# Side-chain replacements in a minibinder against a DUF4936 family protein

The target was a DUF4936 family protein from Betaproteobacteria.

Target sequence: MGYDMQTATTLFVYYKITTAQHVTTLHLLRLMAQNLKAQYRDLEIEMMQRPEVSSDGLETWMEVYRYPGGVTSEMIAKIATSAQESGLPLARKVEIFIPLV

Starting binder sequence: MARRKVTEDEAFEFAKDVIEEMNRRSKNPKAQSKTLRIASAIIAAVAEGKPVEGFDSEFDDYKKEFPSDSKVIEEIKRKYKKFLQ

Backbone model:
């Protein structure tokens, strides 16, 4: 493995929100995504949710971030800062995965 | 005369427009970040049924904070004032 090669890190971010907050949170998430893509043109952002609502009335949302060569630690920090600036839920769980080989 | 009630969809379209304009016209990450914060706060205010007129001073402080971007910030403020009409 050469010094210049990076592991193709994928960032997963997930959290729970109430259905009452769905429309507003989606607007904020879309704004954040627009801003991030302007700064990282090749950044891919996938937004999805579980099909079921929990017995407590909570939806579970997932954001998936991919970048050519992998999502860097600088980008992860920028994504976290941008989420806070957009007013997205603070209880976001973050997981990092690399390709299974 | 009372100001018209802004819908959340209208606030979202305004927010997309001003974020795109700031990102196109400035490479200053702090100015870009401030635009996202203000635009997101406006959407949140609309969603909560709060007044959206209270952001006049936010734009004035924004312009003082980023004098190199004052022209684009002033144009964004004009869009905000039109959005309130």
């Amino acid at each position: 493995m050469g010094y210049d090669m990076q592991t193709a890190t994928t960032l997963f971010v997930y959290y729970k929100i109430t259905t009452a907050q769905h429309v507003t949170t989606l607007h904020l998430l879309r704004l954040m995504a627009q801003n991030l893509k302007a700064q990282y043109r090749d950044l891919e952002i996938e937004m999805m949710q579980r099909p079921e609502v929990s017995s407590d009335g909570l939806e579970t949302w997932m954001e998936v971030y991919r970048y050519p060569g992998g999502v860097t630690s600088e980008m992860i920090a920028k994504i976290a800062t941008s989420a806070q600036e957009s007013g997205l839920p603070l209880a976001r769980k973050v997981e990092i995965f690399i390709p299974l080989v | 005369m009372a100001r018209r009630k802004v819908t959340e969809d209208e606030a979202f379209e305004f927010a997309k427009d001003v974020i795109e304009e700031m990102n196109r016209r400035s490479k200053n990450p702090k100015a870009q970040s401030k635009t996202l914060r203000i635009a997101s706060a406006i959407i949140a205010a609309v969603a909560e049924g709060k007044p959206v007129e209270g952001f006049d001073s936010e734009f004035d402080d924004y312009k003082k904070e980023f004098p190199s971007d004052s022209k684009v910030i002033e144009e964004i403020k004009r869009k905000y004032k039109k959005f309130l009409q």

Every structure and change in binding described here was predicted by computation, and none was measured.

## F12Y and I19L

The F12Y and I19L replacements enhanced predicted affinity for the target. Both sat in the binder's first helix. F12 had rested against target H27, R30 and L31, and tyrosine kept the first two contacts, while L19 met target L31 and N35 just as isoleucine had. Binder K16 and I43 lost contact with target L31.

Tyrosine adds a hydroxyl that may suit polar neighbours, and leucine moves a branch away from the backbone, which helices generally favor. The contacts alone did not explain the gain, and neither replacement was tested separately. This candidate became the current lead.

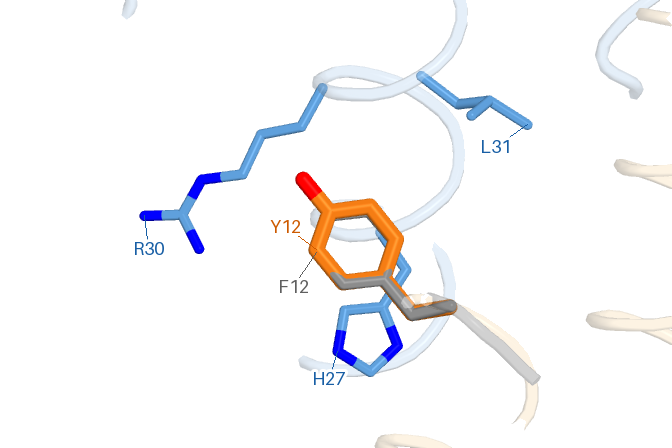
F12Y beside target H27, R30 and L31, with the old side chain in gray, the new one in orange and target residues in blue. Each close-up shows one of several predicted models, with close polar atoms joined by dashes; the text counts only contacts that most of the models share.

## Q32S and S33N

Introducing Q32S and S33N into the second helix left predicted affinity about the same. Binder Q32 had only grazed target N35 and Q39, whereas serine hydrogen-bonded to both. Next door, binder S33 had hydrogen-bonded to target E85, but asparagine merely lay against it. The backbone bond from binder K16 to target Q34 also disappeared. Polar gains and losses may have cancelled, and the lead was unchanged.

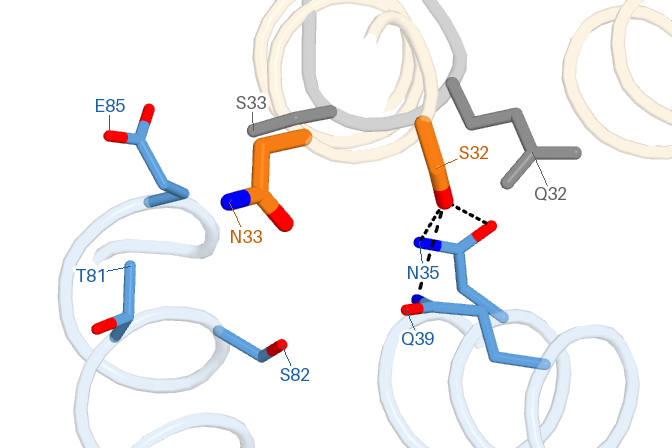
Q32S and S33N with target N35, Q39, T81, S82 and E85.

## D9W and S33G

Put simply, D9W and S33G made the modelled binder stick about as tightly as before. In the first helix, D9 had hydrogen-bonded to target H27, which tryptophan hardly reached. Glycine, lacking a hydroxyl, gave up the bond from binder S33 to target E85. Binder L36 and R37 settled against that glutamate instead, perhaps compensating. Neither replacement was kept.

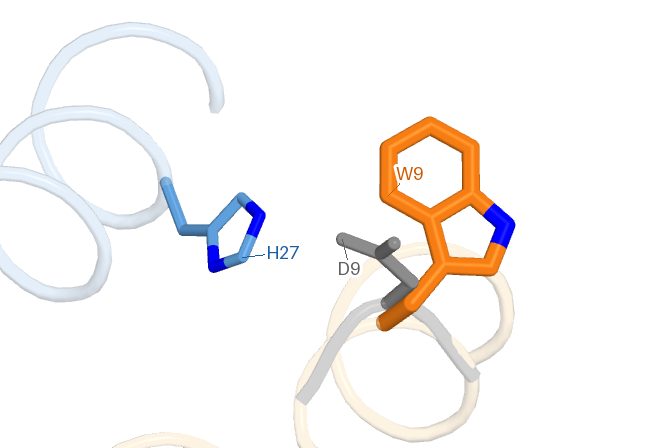
D9W beside target H27.

## A15H and L19F

In predicted binding, A15H and L19F made the binder far inferior to the current lead. Both first-helix positions had touched target L31, with L19 also meeting target N35. The candidate could not be placed reliably on the target, so its contacts were unknown. Two rings probably crowded a space fitted to alanine and leucine, though either could have been responsible. Both were discarded.

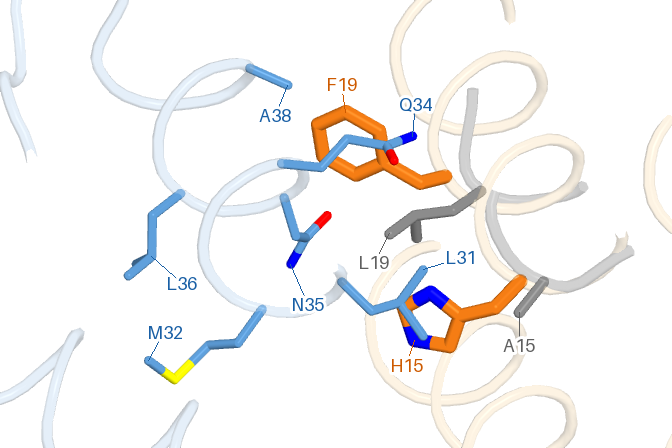
A15H and L19F laid onto the earlier design's pose, near target L31, M32, Q34 and N35.

## K16S and Q32S

The K16S and Q32S variant was a stronger predicted binder than the current lead. In the first helix, K16 had bonded to target Q34 only through its backbone. Serine retained that hydrogen bond and added one from its hydroxyl. Binder S32, like the glutamine before it, only brushed target N35 and Q39, while binder S33 switched its bond from target E85 to K78.

The added bond was one possible explanation. Another was that short side chains lose less freedom on binding than long, flexible ones. The two replacements could not be separated, and both were carried forward.

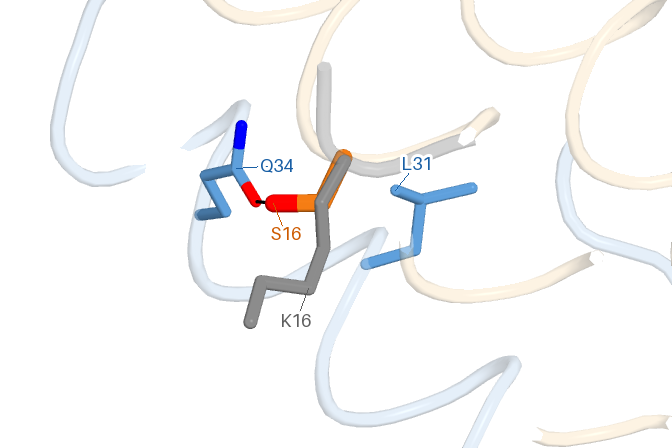
K16S with target L31 and Q34.

## N23Q and L36V

With N23Q and L36V, recognition of the target was predicted to deteriorate. In the first helix, glutamine preserved the hydrogen bond from N23 to target N35 but lost the contact with target A38. In the second, L36 had reached target L31, N35 and S82, whereas the shorter valine met N35 and S86. Withdrawing from the nonpolar L31 and A38 plausibly left less hydrophobic target surface covered. The lead stayed as it was.

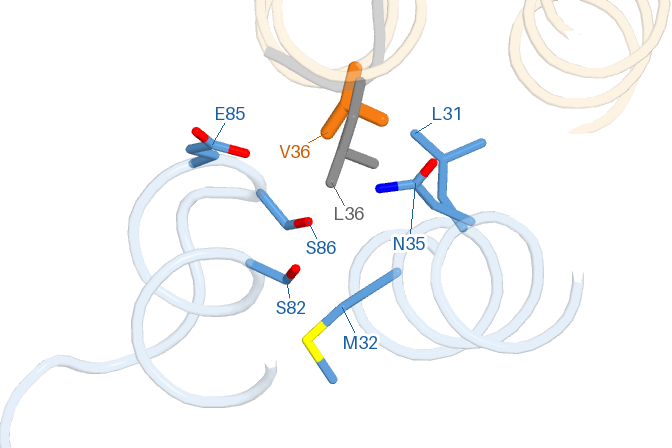
L36V among target L31, N35, S82 and S86.

## N23L and F83Y

The N23L and F83Y replacements reduced predicted affinity. Binder N23 had hydrogen-bonded to target N35 and leaned on A38. Leucine, similar in size but without an amide, could not form that bond and only skimmed both residues. Binder position 83, in the fourth helix, made no lasting target contact with either ring. Position 23 was therefore the likelier cause, although an effect of F83Y on the fold remained possible. Neither was adopted.

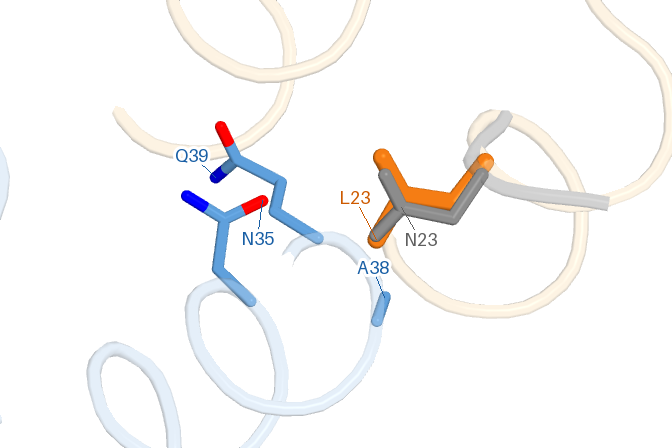
N23L with target N35, A38 and Q39.

## E20D and I43V

Introducing E20D and I43V kept computed affinity roughly level. Each shortened a side chain by one carbon while preserving its character. In the first helix, D20 stayed at the fringe of target Q34, and in the second, V43 retained the hydrophobic contact with target L28. Binder E8 gained hydrogen bonds to target T24 and H27, while binder L19 lost touch with target N35. The extra bonds brought no clear advantage, and the lead was retained.

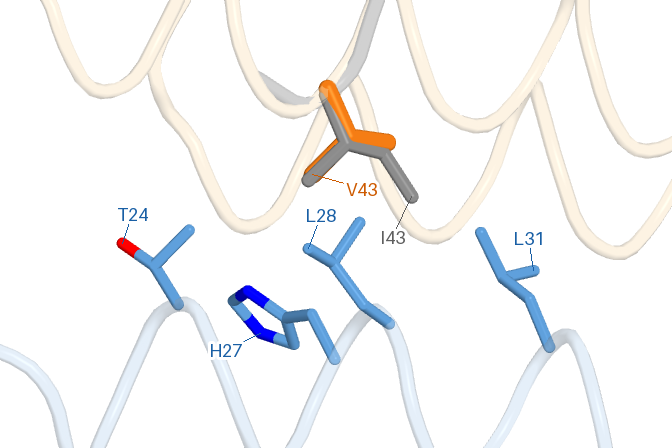
I43V with target T24, H27, L28 and L31.

## V6I and A44R

V6I and A44R made the binder stick more tightly in the prediction. Binder position 6, in a loop, had no persistent target contact before or after. A44, in the second helix, had none either, but arginine reached target L28 and G87 and hydrogen-bonded to the backbone of target S86. Binder S32 gained a backbone bond to target N35, and binder S33 returned from target K78 to E85.

Arginine can lay its hydrocarbon stem against a leucine while its tip bonds to a carbonyl exposed at a helix end. That made A44R the more plausible contributor, though it was never tested alone. Both replacements entered the lead.

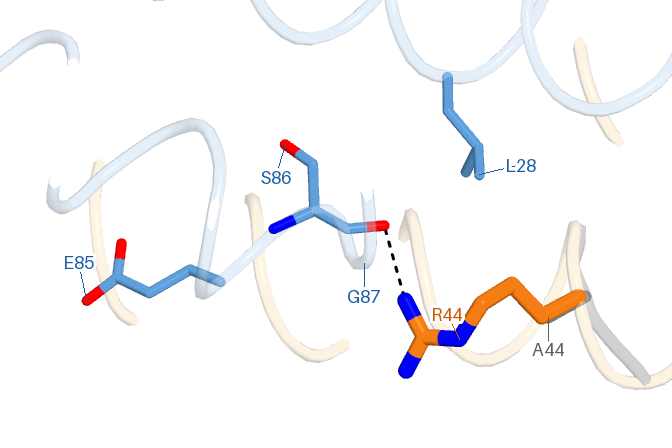
A44R with target L28, E85, S86 and G87.

## E8N and Y12G

For binding the target, E8N and Y12G were expected to leave the binder inferior to the current lead. In the first helix, N8 still touched target V23 but lost the hydrogen bond that E8 had made to target T24. In the lead, binder Y12 covered target H27, R30 and L31, whereas glycine scarcely reached H27.

Binder A39 and I43 picked up contacts with target L31, apparently not enough to compensate. Besides removing a broad contact surface, glycine may have loosened the helix. The candidate was set aside.

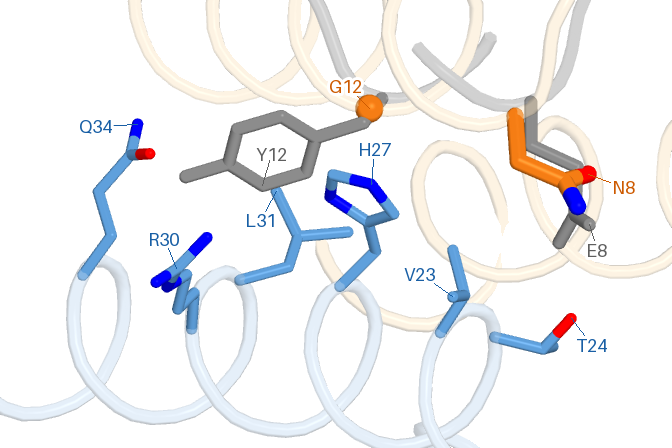
E8N and Y12G with target V23, T24, H27, R30 and L31.

## S16K and S32P

The S16K and S32P variant was a weaker predicted binder than the current lead. Restoring lysine at binder position 16 removed both the backbone and side-chain bonds to target Q34, leaving only glancing contact there and at target L31. Binder P32 kept the backbone bond to target N35 and added contact with Q39, while binder N23 lost target A38. The lost bonds offered one explanation and proline's rigid backbone another. Neither replacement was kept.

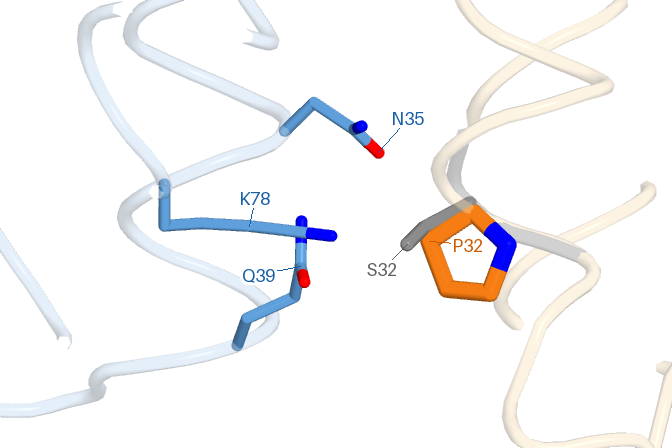
S32P with target N35, Q39 and K78.

## A15V and A47I

Once A15V and A47I were made, predicted recognition deteriorated sharply. V15 in the first helix still met target L31, and I47 in the second still met target T24, as the alanines had. However, binder E8 lost its bond to target T24, and binder R44 lost contact with target G87.

These modest changes did not fully explain so large a drop. Where a methyl group already reached the target, a branched side chain may have wedged the surfaces apart. The lead kept both alanines.

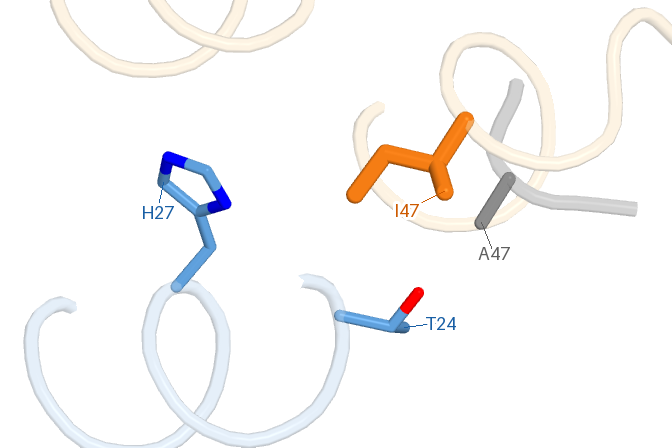
A47I beside target T24 and H27.

## A15K and A39M

The A15K and A39M replacements greatly reduced predicted affinity. Binder A15 had sat against target L31, which A39 approached loosely from the second helix. No dependable arrangement of the new complex emerged. Lysine would have brought bulk and charge to a hydrophobic spot, and methionine could have added crowding. Every enlargement of A15 had now fared badly, though always alongside another replacement. The candidate was dropped.

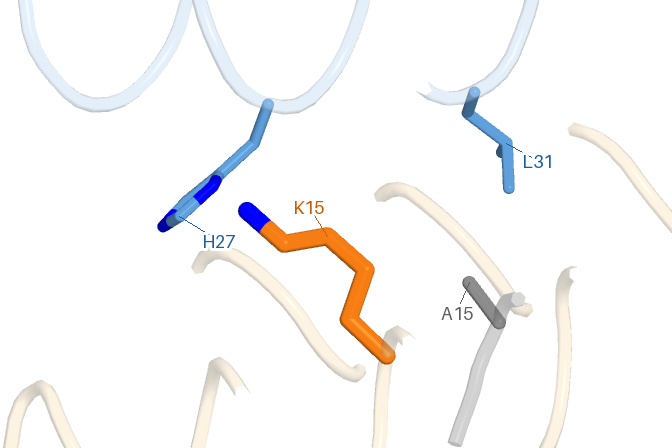
A15K laid onto the earlier design's pose, with target H27 and L31.

## S16A and E20Q

Introducing S16A and E20Q into the first helix roughly preserved predicted affinity. Alanine lost serine's side-chain bond to target Q34 but kept the backbone bond, and Q20 remained as marginal to that residue as glutamate had been. This suggested that smallness at binder position 16 mattered more than the hydroxyl. The lead continued with S16 and E20.

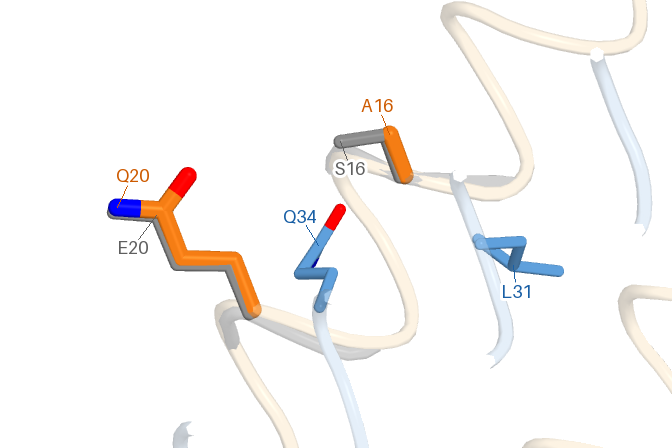
S16A and E20Q with target L31 and Q34.

## L19Y and I43Q

In plain terms, L19Y and I43Q made the modelled binder stick far less tightly. Binder L19 had lain against target L31 and N35, and binder I43 against target H27 and L28. The candidate's placement was too uncertain to assign contacts. Tyrosine may have been too bulky, echoing the earlier phenylalanine at position 19, while glutamine would have set a polar amide against a leucine. Both were rejected.

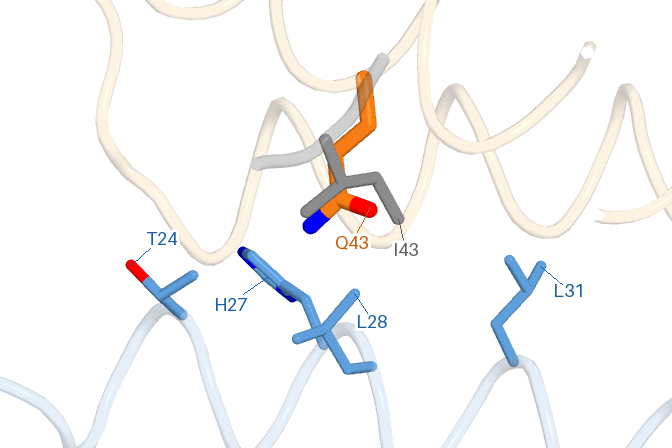
I43Q laid onto the earlier design's pose, with target T24, H27, L28 and L31.

## L19M and R37M

In computed binding, L19M and R37M put the binder on par with the current lead. M19 retained leucine's contacts with target L31 and N35, suggesting that a flexible nonpolar chain fitted where rings might not. In the second helix, M37 rested against target E85, which arginine had only brushed, while binder S32 lost its backbone bond to target N35. The lead was unchanged.

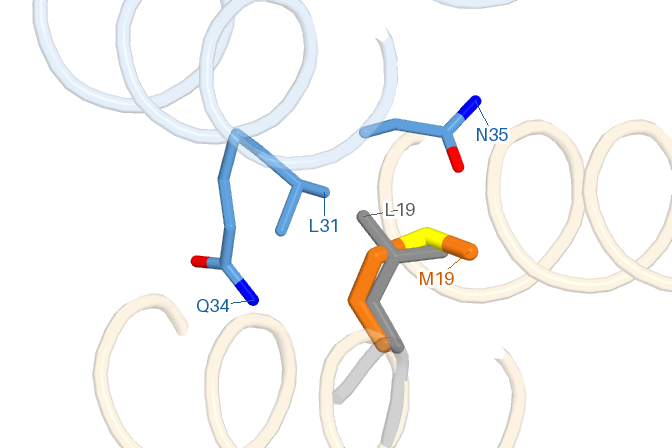
L19M with target L31, Q34 and N35.

## The final design and what the target wants

The best design carried V6I, F12Y, K16S, I19L, Q32S and A44R. It was predicted to bind far better than the starting binder, with a confidently modelled interface.

Final binder sequence: MARRKITEDEAYEFASDVLEEMNRRSKNPKASSKTLRIASAIIRAVAEGKPVEGFDSEFDDYKKEFPSDSKVIEEIKRKYKKFLQ

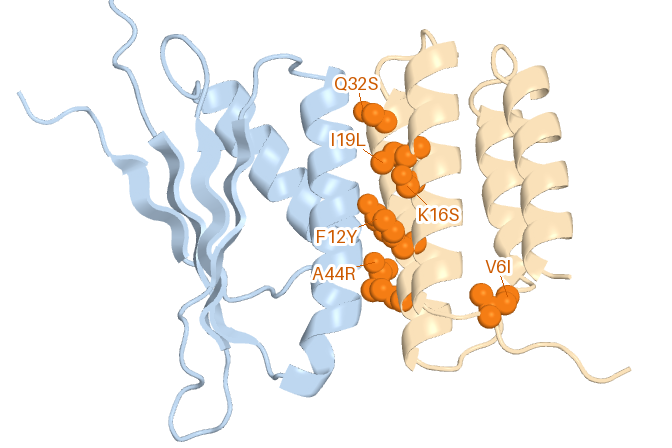
The whole final complex, with the target in pale blue, the binder in pale orange and side chains that differ from the start as orange spheres.

The predictions favored two binder helices covering the target's hydrophobic L28 and L31, with hydrogen bonds around that patch. Because replacements came in pairs, preferences at single positions remained inferences. At the centre, the favored binder had an aromatic ring at 12, alanine at 15, leucine or methionine at 19, leucine at 36 and isoleucine or valine at 43.

Around the edge, it had a small residue at 16 beside target Q34, asparagine at 23 for target N35 and A38, and arginine at 44 reaching target L28 and the S86 backbone. Binder E8 and A47 met target T24, while binder positions 9, 20, 33 and 37 appeared more forgiving.

The predictions disfavored candidates that enlarged the binder's close-fitting alanines, put a ring at 19, stripped the ring from 12, shortened 36, made 23 nonpolar or made 43 polar.